Editing an antibody Fv against a Hyphomicrobiales lysozyme

The target is lysozyme from Hyphomicrobiales: MRKCLAAPDAVPDKPYVAFLSLSYNIGTGAFCGSTVARRANAGDFRGACNAIPMWNRAGGQVVPGLINRRADEQRLCLEGTR

The starting Fv, numbered sequentially along each chain: VH: QVQLQESGPGLVKPSETLSLTCTVSGGSVGGRGSDWGWIRQPPGKGLEWIGSIAIGGETYYNPSLKSRVTISVDTSKNQFSLKMNSMTAADTAVYYCARGIFLKSKRRPSASFMVIAYWGQGTLVTVSS VL: QSALTQPPSVSGAPGQRVAISCTGSSANIGDGNNVHWYQQLPRTAPKLLIYGSSDRPSGVPDRFSGSQSGTSASLVITGLQPEDEADYFCQSYDSDHEEKVFGTGTKVTVL

Co-folded model of the target and the binder:
Amino acid sequence: MRKCLAAPDAVPDKPYVAFLSLSYNIGTGAFCGSTVARRANAGDFRGACNAIPMWNRAGGQVVPGLINRRADEQRLCLEGTR
Amino acid sequence: QVQLQESGPGLVKPSETLSLTCTVSGGSVGGRGSDWGWIRQPPGKGLEWIGSIAIGGETYYNPSLKSRVTISVDTSKNQFSLKMNSMTAADTAVYYCARGIFLKSKRRPSASFMVIAYWGQGTLVTVSS
Amino acid sequence: QSALTQPPSVSGAPGQRVAISCTGSSANIGDGNNVHWYQQLPRTAPKLLIYGSSDRPSGVPDRFSGSQSGTSASLVITGLQPEDEADYFCQSYDSDHEEKVFGTGTKVTVL
Repeated sequence: MRKCLAAPDAVPDKPYVAFLSLSYNIGTGAFCGSTVARRANAGDFRGACNAIPMWNRAGGQVVPGLINRRADEQRLCLEGTR
Repeated sequence: QVQLQESGPGLVKPSETLSLTCTVSGGSVGGRGSDWGWIRQPPGKGLEWIGSIAIGGETYYNPSLKSRVTISVDTSKNQFSLKMNSMTAADTAVYYCARGIFLKSKRRPSASFMVIAYWGQGTLVTVSS
Repeated sequence: QSALTQPPSVSGAPGQRVAISCTGSSANIGDGNNVHWYQQLPRTAPKLLIYGSSDRPSGVPDRFSGSQSGTSASLVITGLQPEDEADYFCQSYDSDHEEKVFGTGTKVTVL
């Protein structure tokens, strides 16, 4: 996950934990290519948090359990951008 | 501290390419935690962000300029550069190079913001035949 | 090209209070993106004045303050001084376009 970030030490703690949880679930390769990583690298942590819900599919289908996990990850992330 | 200095031609003919260089001193362009950007200001008018480059090579461009702008870094010379193709009279402006850094909030622990903290003095580029 | 809307000018006598509005849209300020403010003295480069909507860098007097609500932000100068006569620009971020967006600028005149 850190190798995907231009300034990993500048990421606030709560967004960092949310990005780590997402990266663990979707894989490091997918995280590096994600809108989440690209917005974080622009310094747009709130925009990165808001991209987390995009990752709600498995096998081409929306998975309700992923919706719930993404919402929890996004909520934690946004708490660190206020 | 960190200082930024623009260099390049002050006069560019229409349809030609502008090439500007920013020399960084008192710090490294290759370090993590910064972005390196270009902003312009037409005479008597407001500021327009052109684009930025993060360490690792990711670039971010103003959507209205993206098709004709390239920003690059030369770590061996401690410089970053702007190329802008197809210049017109509407591109006459003062061009600033700038360094964005993350600042932590004093009021909210754990909050961090990207800000344009360091600016060059600016260089006037006139597009005229 | 998007821009944040600011009044072209505001004025006040020394010692008075002035406020500068910065209005965006749901795509930038209204999406909760923070607002930064820059002061540009005549014939100089801009200088960071307020960041994160309300934080002051070291060296900026406490008579400068910032706030944000809804799709708008505000810079307030209390105890207006002659040296505060400058152009003021807000700046935010548009996540969808990955774009740093400046306001149109406000000239502050000290009467």

All structures and binding effects here are computed rather than measured, and may be mistaken.

1. Where does heavy-chain A111I with S112K stand relative to the starting design? Ahead, in predicted binding. In CDR-H3, A111 only grazes target R82, whereas isoleucine packs against T81 and R82. K112 rests on target A10 but gives up serine's hydrogen bond to that backbone, and heavy-chain F102 loses its packing on target A7. The larger nonpolar surface may outweigh these losses, though neither edit is tested alone. Both carry forward into the running best.

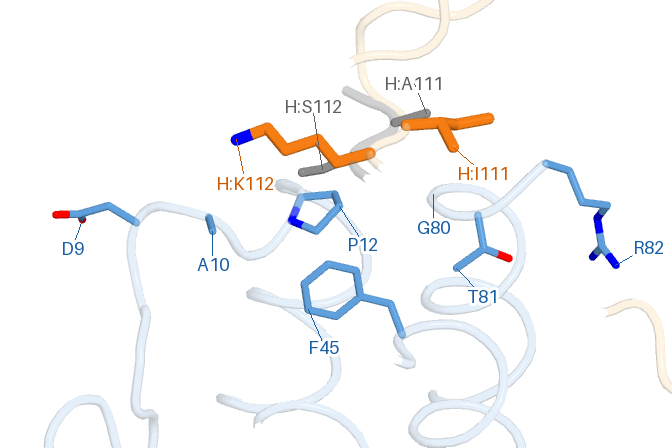
Heavy-chain A111I and S112K near target A10, T81 and R82, with old side chains gray, new ones orange and target residues blue. The close-ups each come from a single predicted structure, whose polar contacts are dashed; the text goes by what most predictions agree on, which may be fewer bonds.

2. Does binding get worse or better with light-chain S95F and D96K? Far worse, the prediction says. In CDR-L3, S95 hydrogen-bonds to target D44 and D96 forms a salt bridge with target R39. The variant cannot be placed reliably, but phenylalanine lacks the hydroxyl and lysine would face a like charge, so either could be responsible. Neither is kept.

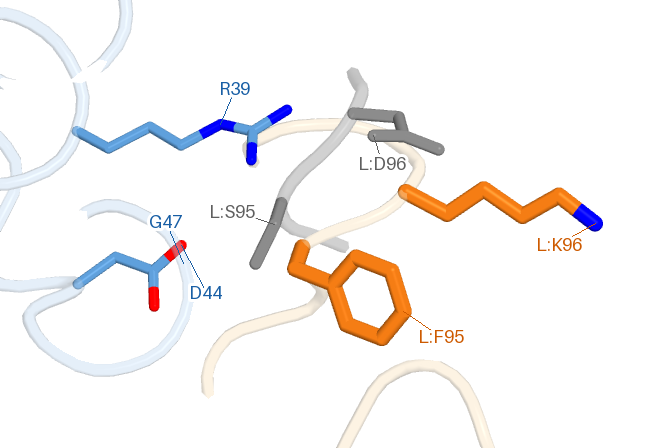
Light-chain S95F and D96K with target R39, D44 and G47.

3. How do heavy-chain G33S and I111M change binding? They erode predicted binding and are dropped. Methionine retains isoleucine's packing against target T81 but not R82. In CDR-H1, S33 merely brushes target A6 and A7, where glycine brushes A7, and heavy-chain I55 slips off A6. A looser fit against the target's C-terminus may contribute.

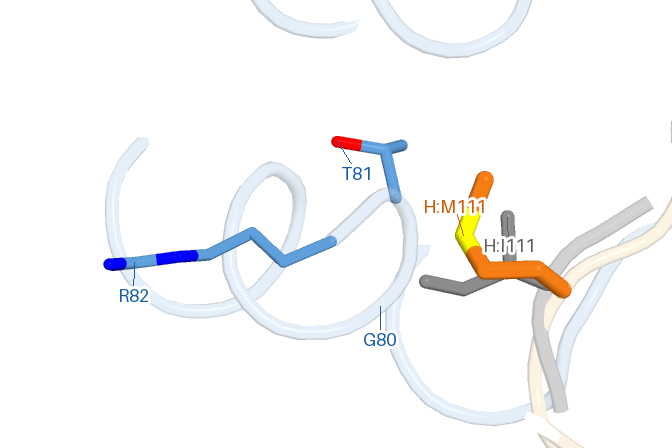
Heavy-chain I111M with target G80, T81 and R82.

4. Is heavy-chain I55L with light-chain D31E affinity-enhancing, affinity-reducing or affinity-neutral? About neutral, as modelled, so the running best stands. In CDR-H2, leucine reduces the packing on target A6 to a glancing touch. In CDR-L1, E31 hydrogen-bonds to target R46 through its own backbone just as D31 does, which may explain why the longer side chain matters little.

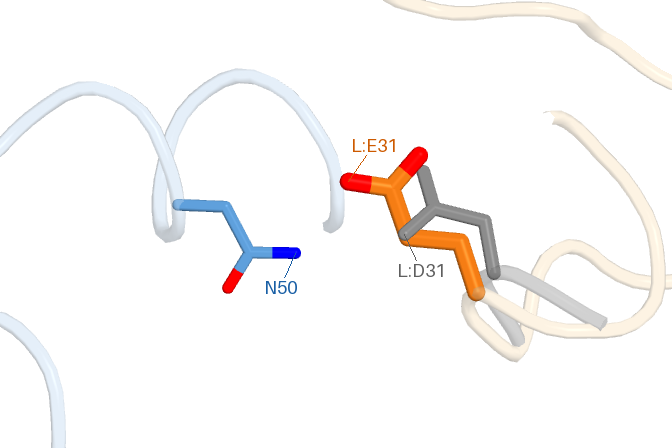
Light-chain D31E with target N50.

5. In which direction do heavy-chain Y60D and light-chain E98R push binding? Steeply downward in the prediction, and both are discarded. Y60 in CDR-H2 lies against target R38, N41 and A42 and hydrogen-bonds to the backbones of R38 and A42, while E98 in CDR-L3 forms a salt bridge with R38. No dependable complex emerges. Aspartate probably cannot cover the ring's surface, and arginine could repel R38.

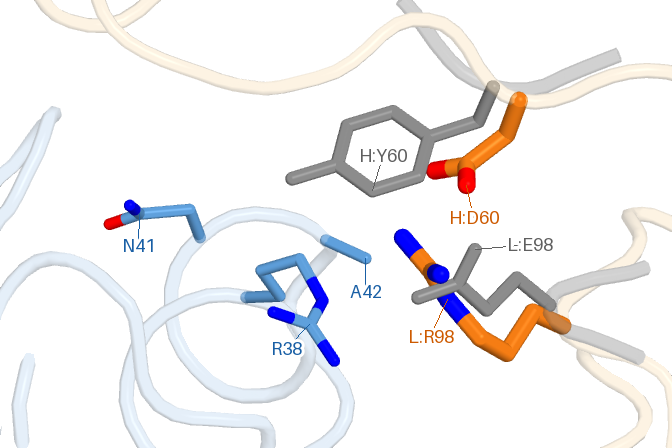
Heavy-chain Y60D and light-chain E98R with target R38, N41 and A42.

6. If the running best acquires heavy-chain F102W and I111L, which way does binding move? A large fall is predicted, so neither stays. In CDR-H3, F102 sits against target A10, G43 and F45, and I111 against T81 and R82. The new side chains remain hydrophobic, yet the variant's placement is uncertain, suggesting that size or branching matters at one or both sites.

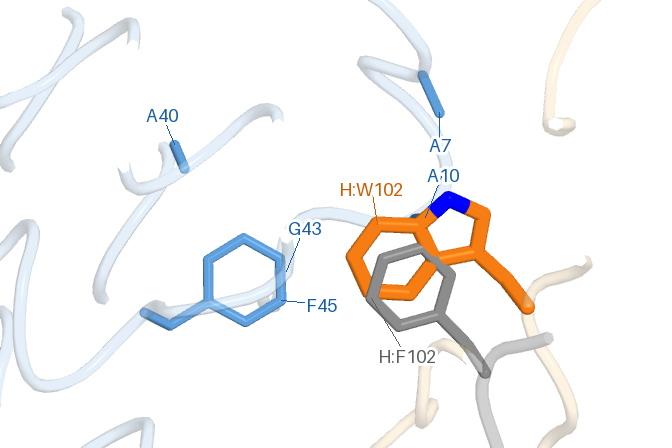
Heavy-chain F102W with target A10, G43 and F45.

7. Where does heavy-chain Y60I with R108W stand against the running best? Far behind, as computed, and it is set aside without a trustworthy structure. Isoleucine lacks the ring and hydroxyl that Y60 presents to target R38, N41 and A42. In CDR-H3, R108 packs against target R82 and hydrogen-bonds to its backbone, an arrangement that rigid tryptophan may not reproduce.

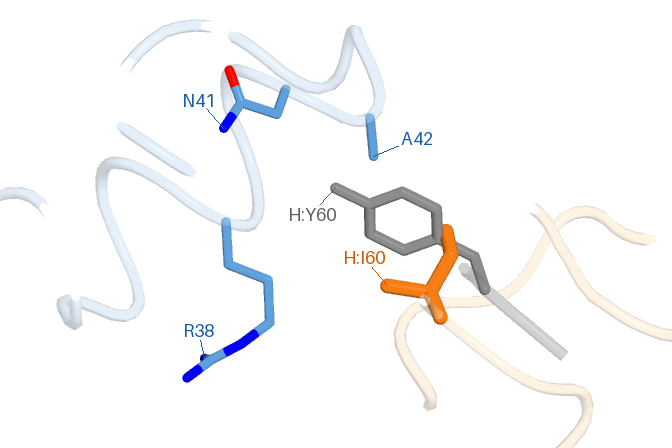
Heavy-chain Y60I with target R38, N41 and A42.

8. Is binding worse or better with heavy-chain E58P and Y60G? It is expected to be much worse, and the pair is dropped. E58 forms a salt bridge with target R38 and both packs against and hydrogen-bonds to N41. The new contacts are unresolved, but losing the carboxylate and the tyrosine ring plausibly strips CDR-H2 of its hold on this helix.

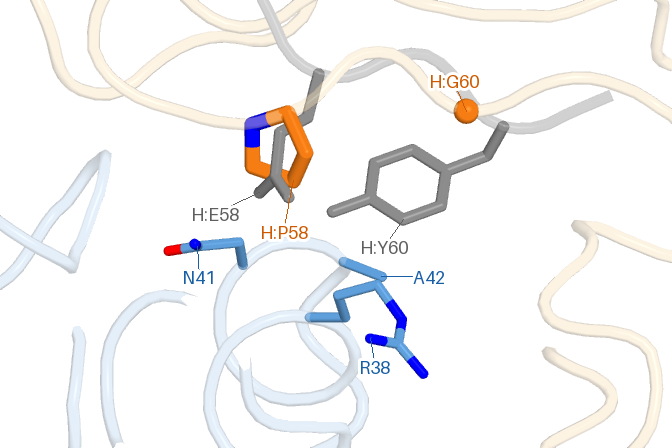
Heavy-chain E58P and Y60G with target R38, N41 and A42.

9. What do heavy-chain K112H and light-chain E98W do to binding? They severely erode it in the prediction and are not retained. K112 leans on target A10, and E98 packs and pairs its charge with target R38. Rings may fit poorly in place of these flexible side chains, but without a settled structure the cause stays open.

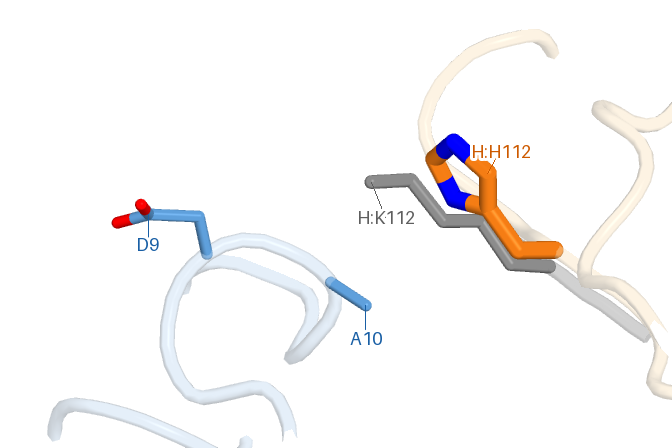
Heavy-chain K112H, laid onto the earlier design's pose, with target D9 and A10.

10. Does heavy-chain I55W with light-chain E98L count as enhancing, reducing or neutral for affinity? Roughly neutral by prediction, leaving the running best unchanged. Tryptophan packs on target A6 as isoleucine does. Leucine forfeits the salt bridge to target R38 but lies against R38 and R39. Elsewhere, the light-chain S95 backbone gains a hydrogen bond to target R39, while heavy-chain R32 nears the like-charged target R2. The bridge seems replaceable, perhaps because gains offset losses.

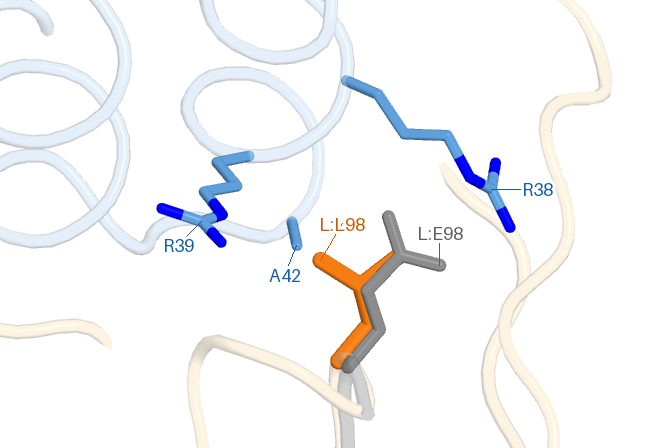
Light-chain E98L with target R38, R39 and A42.

11. Which way do heavy-chain R32L and light-chain N33W push binding? Sharply downward, as modelled, so both are abandoned. R32 in CDR-H1 only skims target A6, and N33 in CDR-L1 only skims target D44. The variant has no clear binding mode, and such faint contacts do not explain the loss.

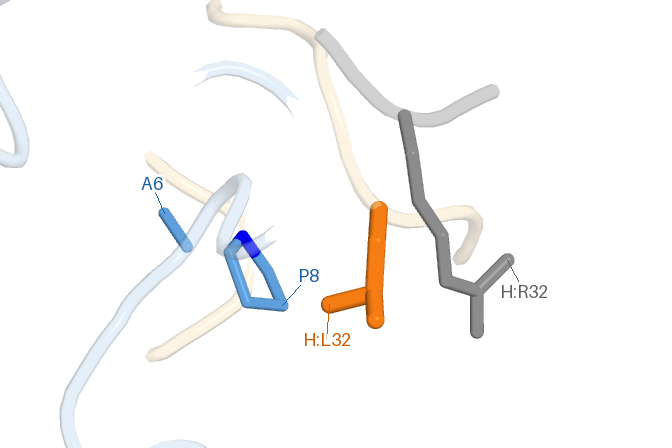
Heavy-chain R32L with target A6 and P8.

12. Suppose the running best takes on heavy-chain E58I and A117D: where does binding go? Far down in the prediction, and neither is adopted. Isoleucine cannot supply E58's polar bonds to target R38 and N41. A117 in CDR-H3 has no lasting target contact, though a charge there might disturb the loop. The modelled complex is too uncertain to distinguish these causes.

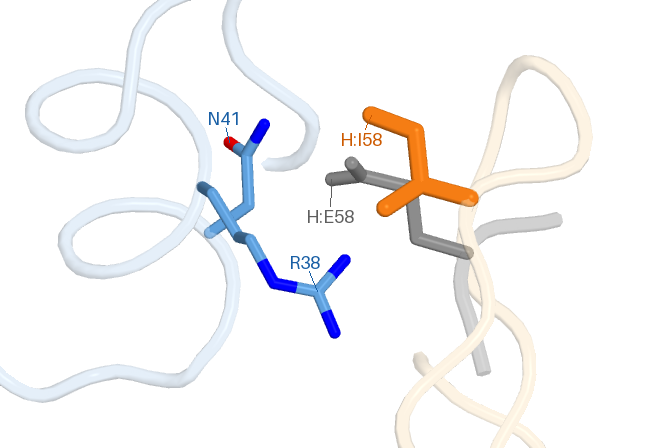
Heavy-chain E58I with target R38 and N41.

13. How does light-chain G32T with Y93K compare with the running best? It is predicted to trail far behind and is dropped. G32 in CDR-L1 grazes target R46, and Y93 in CDR-L3 packs against target D44. Although lysine could in principle pair with that aspartate, no convincing arrangement appears. The ring's flat surface may matter, or threonine may strain a loop suited to glycine.

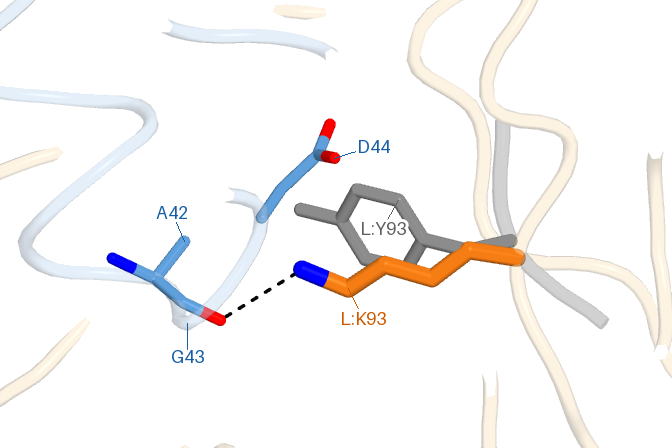
Light-chain Y93K with target A42, G43 and D44.

14. Do heavy-chain S110T and light-chain S95L make binding worse or better? Much worse, as computed, with no reliable structure, so neither is kept. S110 in CDR-H3 lightly touches target P12 and G80. Leucine, like phenylalanine in round 2, removes the S95 hydroxyl that can bond to target D44. That makes it a suspect, though neither round isolates it.

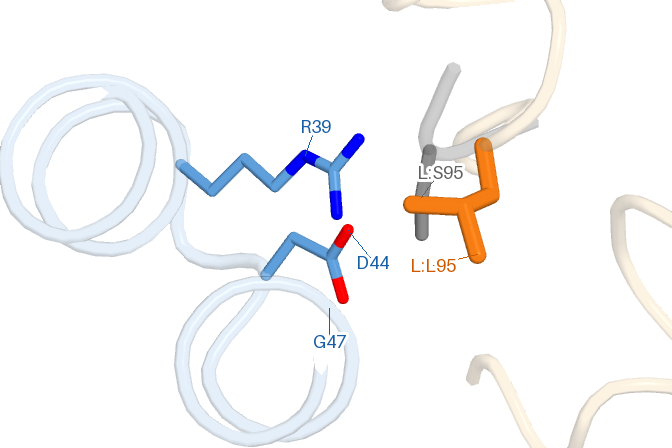
Light-chain S95L with target R39, D44 and G47.

15. How is binding changed by heavy-chain G56S and F102Y? Predicted binding is left about as is, and so is the running best. In CDR-H2, S56 packs on target A6, which glycine hardly reaches, while heavy-chain I55 loses that packing. Y102 preserves the contacts with target A10, G43 and F45, suggesting that this patch accepts either six-membered ring.

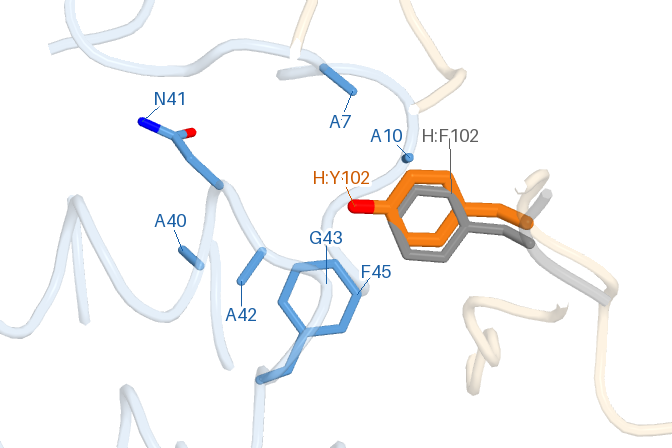
Heavy-chain F102Y with target A10, G43 and F45.

16. Is heavy-chain Y60I with I111D affinity-enhancing, reducing or neutral? Strongly reducing, by prediction, and it is discarded. The variant's geometry is unclear, but the tyrosine that engages target R38, N41 and A42 is gone again. A short, charged aspartate is also probably a poor substitute for isoleucine's packing against target T81 and R82.

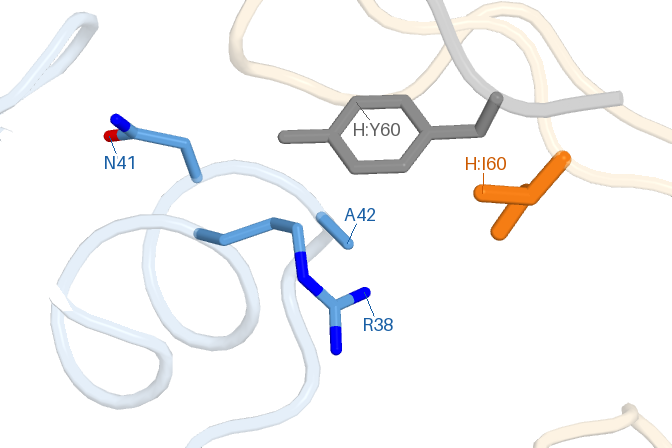
Heavy-chain Y60I beside target R38, N41 and A42.

17. In which direction do heavy-chain G31S and S110Y send binding? Far upward, as modelled. Where S110 only brushes target P12 and G80, tyrosine packs on G80 and hydrogen-bonds to the R82 backbone. Heavy-chain K112 gains a hydrogen bond to the target's A10 backbone, and target R46 gains a salt bridge with light-chain D31 and a hydrogen bond with light-chain N33. Position 31 in CDR-H1 has no steady contact before or after, so tyrosine's reach is the likelier, though unproven, explanation. Both edits join the running best.

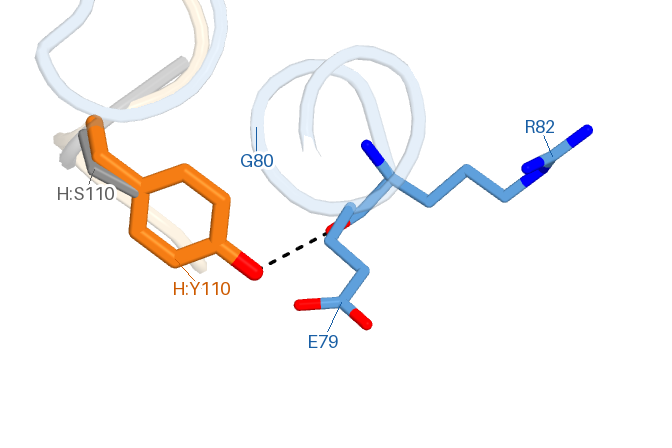
Heavy-chain S110Y with target E79, G80 and R82.

18. If the running best acquires heavy-chain D35S and A54Y, which way does binding move? Far downward in the prediction, so neither is kept. In CDR-H2, A54 scarcely meets target A6 and N41, whereas tyrosine packs on A6, N41 and A42 and hydrogen-bonds to the N41 backbone. The light-chain S95 backbone also gains a bond to target R39. However, heavy-chain I55 comes off target A6, and heavy-chain Y60 and K112 lose their bonds to the target's A42 and A10 backbones. The ring may displace its neighbours, or D35 in CDR-H1 may support the loops, although neither it nor serine steadily touches the target.

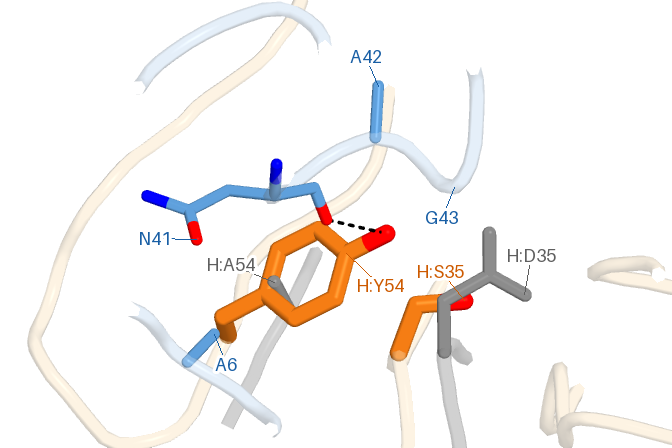
Heavy-chain D35S and A54Y with target A6, N41 and A42.

The overall best comes from round 17 and carries heavy-chain G31S, S110Y, A111I and S112K: VH: QVQLQESGPGLVKPSETLSLTCTVSGGSVGSRGSDWGWIRQPPGKGLEWIGSIAIGGETYYNPSLKSRVTISVDTSKNQFSLKMNSMTAADTAVYYCARGIFLKSKRRPYIKFMVIAYWGQGTLVTVSS VL: QSALTQPPSVSGAPGQRVAISCTGSSANIGDGNNVHWYQQLPRTAPKLLIYGSSDRPSGVPDRFSGSQSGTSASLVITGLQPEDEADYFCQSYDSDHEEKVFGTGTKVTVL

It is predicted to bind far better than the start, with moderate confidence in its modelled interface.

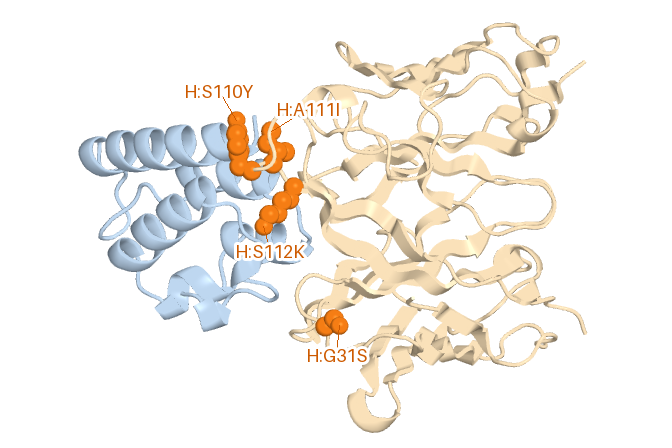
The final complex, with the target pale blue, the binder pale orange and side chains that differ from the start as orange spheres.

What does this target want from a binder? The predictions favor a CDR-H3 that covers target G80 to R82, with tyrosine at heavy-chain 110 and isoleucine at 111, alongside R108 and K112. They favor phenylalanine or tyrosine at heavy-chain 102 against target A10, G43 and F45, and the carboxylate of heavy-chain E58 and the ring and hydroxyl of Y60 along target R38 to A42. On the light chain, they favor acidic D31 and D96 facing target R46 and R39, with small, polar S95 and aromatic Y93 at target D44. Heavy-chain 55 appears more forgiving, and light-chain 98 can accept leucine.

Because every edit comes paired, the cautions are tentative. The predictions argue against replacing heavy-chain Y60 or E58, removing the light-chain S95 hydroxyl, setting positive charges opposite target R38 and R39, and adding bulk that gains contacts at the expense of established ones.